Engineer: The surface this binder covers is a stretch of beta strands, with neighbouring loops and part of a helix, on the [ribosomal protein bS18]-alanine N-acetyltransferase of Ferrimonas aestuarii.

The target sequence is: MGNVVETIMNIEFFPFEQFPMAALLEIESACHPFPWTEAVLSGCQGQGYDFVVAAIKGKPIGYYITHRVLDEATLMNICVHPNHQGKGYGGQLLQNALERLKRHSITHCFLEVRASNKGAGALYQKLGFLLIDKRKGYYRTNGEREDALVMSLQLQ

The starting minibinder, 93 residues long, is: MSREAELAEVLVERWERNPDSLALQRQFFFFLLRQLSAAGVSSSSAESYGQPDSEEELARAGERIAAEVRRHLPELADAAERARRLLRERYGR

This is the structural model for those sequences.
Amino acid sequence: MGNVVETIMNIEFFPFEQFPMAALLEIESACHPFPWTEAVLSGCQGQGYDFVVAAIKGKPIGYYITHRVLDEATLMNICVHPNHQGKGYGGQLLQNALERLKRHSITHCFLEVRASNKGAGALYQKLGFLLIDKRKGYYRTNGEREDALVMSLQLQ
Amino acid sequence: MSREAELAEVLVERWERNPDSLALQRQFFFFLLRQLSAAGVSSSSAESYGQPDSEEELARAGERIAAEVRRHLPELADAAERARRLLRERYGR
């Protein structure tokens, strides 16, 4: 068996409460030019929220946040710390989120993503998300605004 | 009640129970923007909710989105008016 895929790609998923908010805010700040505040991030709990952290050997490396309402959900946030990007962890996080949503009988998942974020866009398309709208000026960038792509996935 | 009105009711009710939650405020307006888009109302007139901004900008964007919804989506008008009350109570508008 040796030091193969299991050792390198062995991430585990935990509820966010098992980690200090400061550690999660560090990830948020590293991932986004305009990160969420502690108030917004810590407010993603309670009815319908799933805030799930990916960790390697107990160290958090990324997370996702979804909010379920009836049979719909929104992927509110997803990120992998830059030091761990490019290793397929973003796909594993998203897969975990979609599997959880299916267990909750969710039929449609929605998200918004920066038009310039080609990597995330490609990942979403690979998993079956389809473009349903474009919102002009939705995101900030360098003192200007950038469009969002609005995407939807129909789950079985 | 339509499915969209039912979704709006659940969302605004959750926000009414926790009126200081920026997460619920954002979630509600993300939902309304999707409904406007599905009805063919262009997002070019909508304020950005994709990132944290000043609370004043969010309140103004929320007022505009609620007004668009009341104009174009009458089945969601009750939820939109409740959202305007929540914004007024929080931001003094």

How do they meet?

Analyst: The binder's first helix lies against target Val69 and Leu70, its second crosses the strands, and a loop after its third reaches target Trp36 and Arg140. All structures are computed rather than measured, as is every verdict on whether a swap helps, harms or preserves binding. Each variant is compared with the template, the best design so far.

Engineer: What does Glu6Ile do in the binder's first helix?

Analyst: Its predicted effect is neutral, so the template stays. Either side chain rests against target Leu70. Binder Val10 loses its contact with that leucine, while binder Gln51 gains hydrogen bonds through its backbone to target Tyr138 and Arg145. These changes may offset each other.

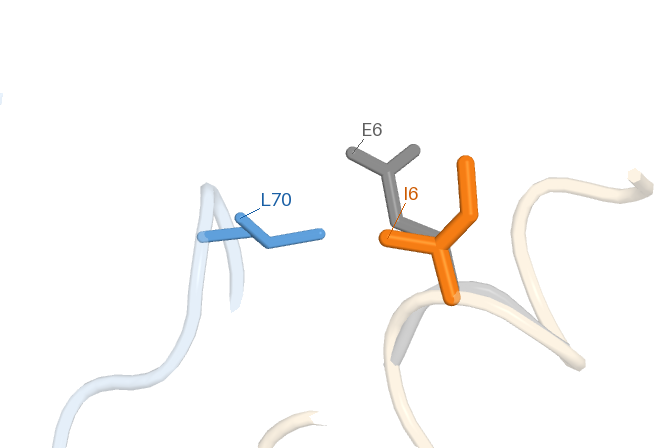
Glu6Ile beside target Leu70, with the old side chain gray, the new one orange and the target blue. Each close-up shows one of several predicted models, with close polar atoms joined by dashes; the description keeps to bonds found in a majority of the models.

Engineer: And Arg34Glu, in the second helix?

Analyst: The modelled interface deteriorates sharply. The arginine forms a salt bridge with target Glu72 and lies against target Phe110. With glutamate, the binder cannot be placed reliably. Putting one negative charge near another probably adds to the cost of losing the bridge.

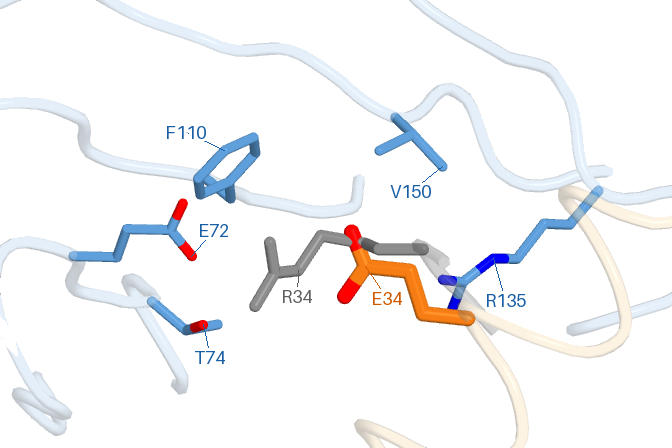
Arg34Glu with target Glu72, Thr74, Phe110, Arg135 and Val150.

Engineer: Further along that helix, how does Ser37Pro fare?

Analyst: The modelled interface holds about level, and the swap is not kept. Serine's hydrogen bond to target Asp133 goes, and proline only grazes target Arg135. That bond seems dispensable, and proline's tendency to disrupt helices brings no evident penalty here.

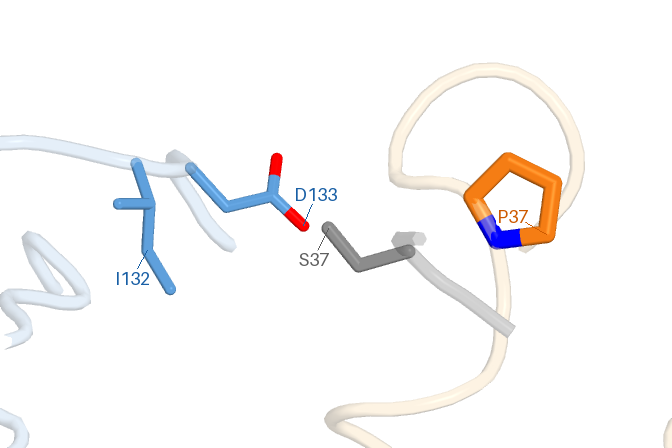
Ser37Pro with target Ile132 and Asp133.

Engineer: What about Gly50Val, in the loop after the third helix?

Analyst: The predicted effect is strongly negative. Glycine only brushes target Tyr138, yet the valine variant has no dependable placement. So faint a contact does not explain the loss. Glycine may permit a backbone turn or a close approach that branched valine cannot.

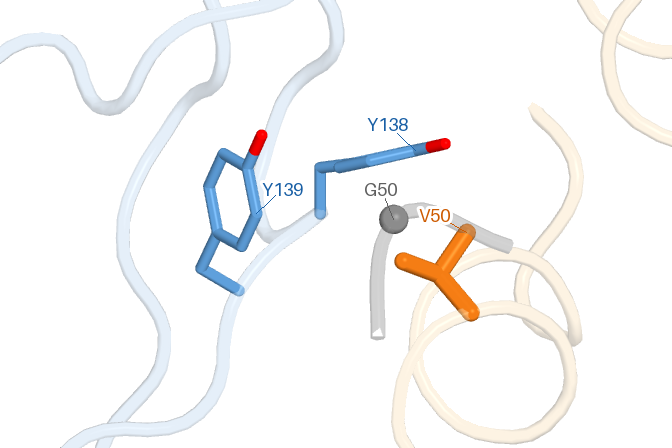
Gly50Val with target Tyr138 and Tyr139.

Engineer: Near the start of the first helix, what comes of Arg3Ser?

Analyst: A large deterioration in the modelled interface. Arginine pairs with the negative charge of target Asp71. Serine is short and uncharged, and the binder's position becomes uncertain, suggesting that this salt bridge anchors the helix.

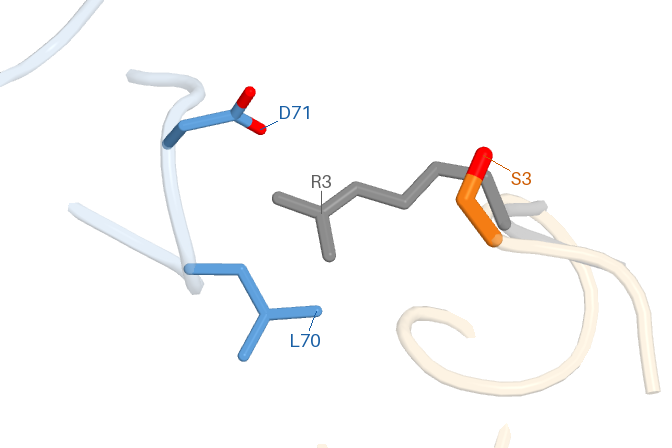
Arg3Ser, superimposed on the template's pose, with target Leu70 and Asp71.

Engineer: How does Arg34Ile compare with the template?

Analyst: Its predicted effect is heavily negative. The binder adopts a different pose, with isoleucine against target Trp36, Tyr49 and Met76 instead of arginine's partners, Glu72 and Phe110. These hydrophobic contacts apparently cannot make up for the original arrangement.

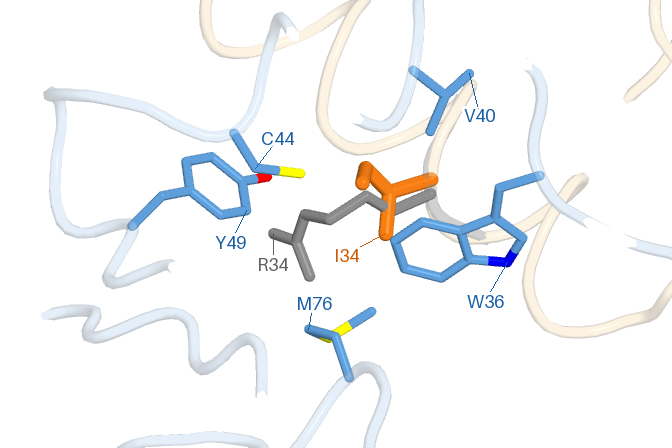
Arg34Ile, with the template superimposed on the variant's pose, near target Trp36, Tyr49 and Met76.

Engineer: And Arg34Gln?

Analyst: The modelled interface deteriorates badly, and no trustworthy pose emerges. Glutamine can donate hydrogen bonds but cannot form a salt bridge with target Glu72. Since it is neutral, repulsion is unlikely to be the whole explanation for the glutamate result.

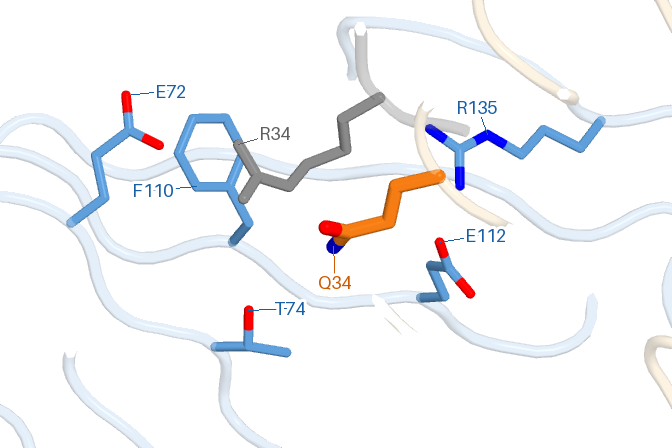
Arg34Gln with target Glu72, Thr74, Phe110, Glu112 and Arg135.

Engineer: Back in the first helix, what does Arg3Ile do?

Analyst: It has a large negative predicted effect. The salt bridge to target Asp71 is no longer possible, and the binder's placement is unresolved. Isoleucine might seem suited to nearby target Leu70, but hydrophobic bulk appears to be no substitute for the charge pair.

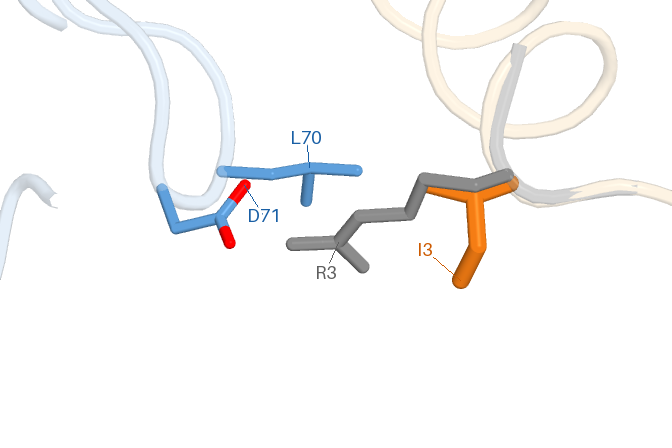
Arg3Ile, superimposed on the template's pose, with target Leu70 and Asp71.

Engineer: What happens with Arg34Tyr?

Analyst: The modelled interface deteriorates severely. A tyrosine ring could in principle take over arginine's packing against target Phe110, but it offers target Glu72 no positive charge. The prediction settles on no reliable arrangement.

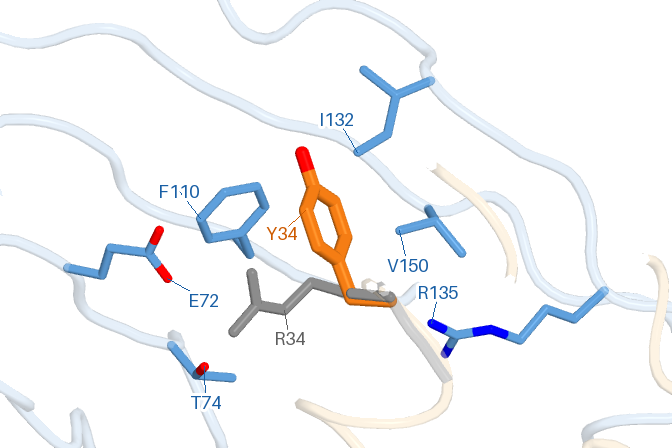
Arg34Tyr, superimposed on the template's pose, with target residues including Glu72, Phe110 and Arg135.

Engineer: How about Glu6Val?

Analyst: The predicted effect is neutral, leaving the template unchanged. Like glutamate and isoleucine, valine sits against target Leu70, and binder Val10 again loses its contact there. This position seems to tolerate either an acidic or a branched hydrophobic side chain.

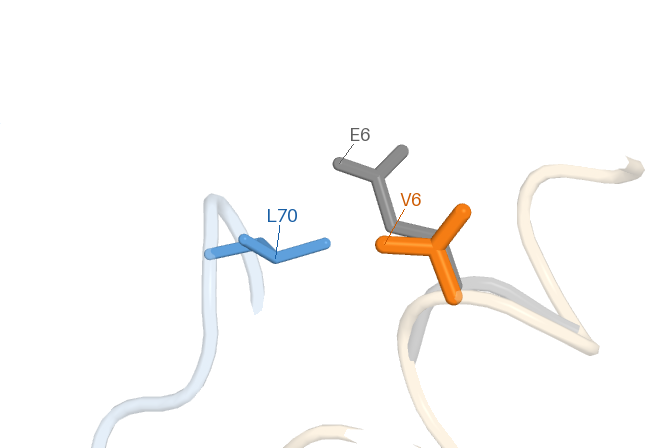
Glu6Val beside target Leu70.

Engineer: And Arg3Asn?

Analyst: Here the predicted effect is sharply negative, with the pose left in doubt. Asparagine is polar but lacks the reach and charge that arginine brings to target Asp71. Serine and isoleucine share those shortcomings, which plausibly explains all three results.

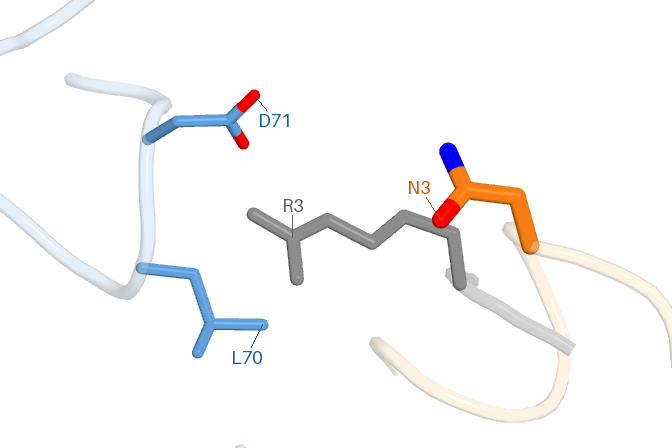
Arg3Asn with target Leu70 and Asp71.

Engineer: In the binder's loop, what follows from Pro52Leu?

Analyst: The modelled interface deteriorates greatly. Proline nestles against target Trp36, and its backbone forms a hydrogen bond with target Arg140. Leucine keeps no consistent contact with the target. Both are nonpolar, so the difference probably lies in proline's compact ring and its restraint on the loop.

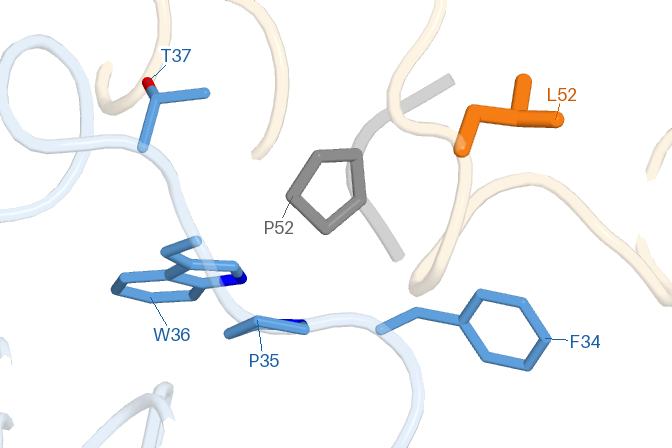
Pro52Leu with target Phe34, Pro35, Trp36 and Thr37.

Engineer: What does Phe30Trp do in the second helix?

Analyst: The modelled interface improves, and this variant becomes the template. Phenylalanine only skims target Glu112, Arg135 and Tyr138. Tryptophan settles against target Thr74, Phe110, Glu112 and Val150, and forms a hydrogen bond with Glu112. Its larger ring system likely fills space over the strands, and its NH is a donor that phenylalanine lacks, a good match for a partly hydrophobic, partly acidic patch.

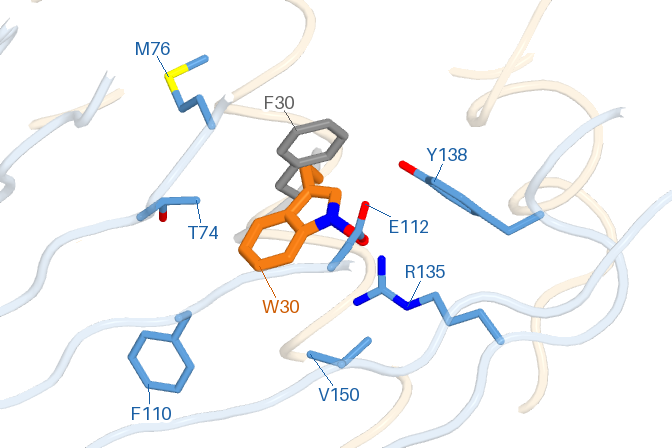
Phe30Trp with target residues including Thr74, Phe110, Glu112 and Val150.

Engineer: One helical turn earlier, how does Gln27Asp fare?

Analyst: Its predicted effect is positive, so it joins Phe30Trp in the template. Glutamine forms a hydrogen bond with target Thr74, whereas aspartate bonds to target Tyr49 and His67. Both lie against target Met76. The backbone of binder Ala23 also gains a hydrogen bond to target Tyr49. The shorter side chain may put its carboxylate just where the tyrosine and histidine can donate to it.

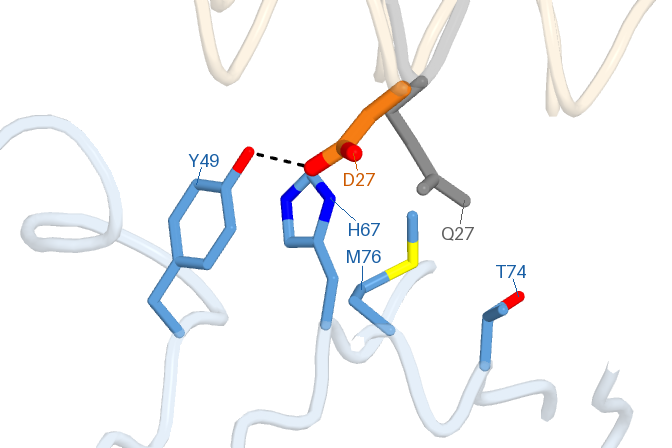
Gln27Asp with target Tyr49, His67, Thr74 and Met76.

Engineer: On that template, what about Arg34Trp?

Analyst: The modelled interface deteriorates steeply, so arginine stays. In the template it still bridges to target Glu72 and leans on target Phe110, while tryptophan leaves the binder without a credible pose. Every replacement tried here removes the positive charge, the likeliest common cause.

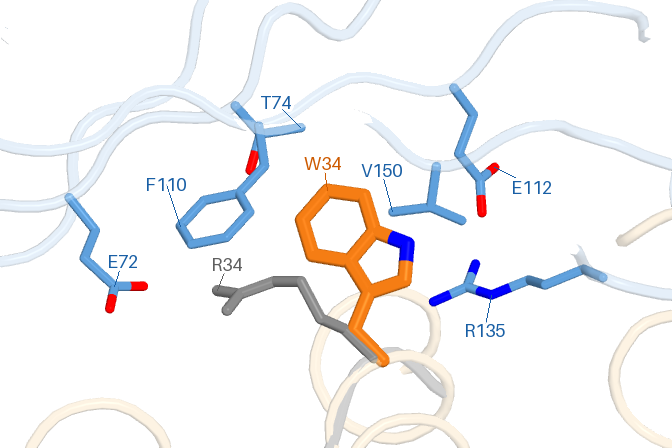
Arg34Trp, superimposed on the template's pose, with target residues including Glu72, Phe110 and Glu112.

Engineer: Which design comes out best overall?

Analyst: The one carrying Phe30Trp and Gln27Asp. Its modelled interface improves greatly on the starting design's and is predicted with confidence.

Its sequence is: MSREAELAEVLVERWERNPDSLALQRDFFWFLLRQLSAAGVSSSSAESYGQPDSEEELARAGERIAAEVRRHLPELADAAERARRLLRERYGR

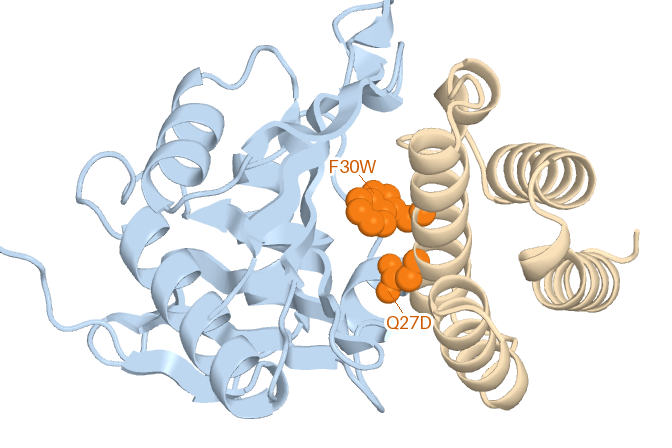
The whole final complex, with the target pale blue, the binder pale orange and the side chains from Gln27Asp and Phe30Trp as orange spheres.

Engineer: So what does this target want from a binder?

Analyst: The predictions favor arginine at binder positions 3 and 34, paired with target Asp71 and Glu72 respectively. Over the strands, they favor a large aromatic with a hydrogen bond donor at binder position 30 and a short acceptor at 27, here tryptophan and aspartate. In the binder's loop, they favor keeping Gly50 and Pro52, probably for its shape, since proline is not among the final design's main contacts.

Binder Leu7, Val10 and Leu11 cover target Val69, while binder Arg14, Gln51 and Asp53 add polar contacts, though no swap tests these. Binder positions 6 and 37 tolerate the swaps tried, without gain. What the predictions argue against is trading either salt-bridging arginine for a neutral or acidic residue, or putting branched hydrophobic side chains in place of the loop's glycine and proline.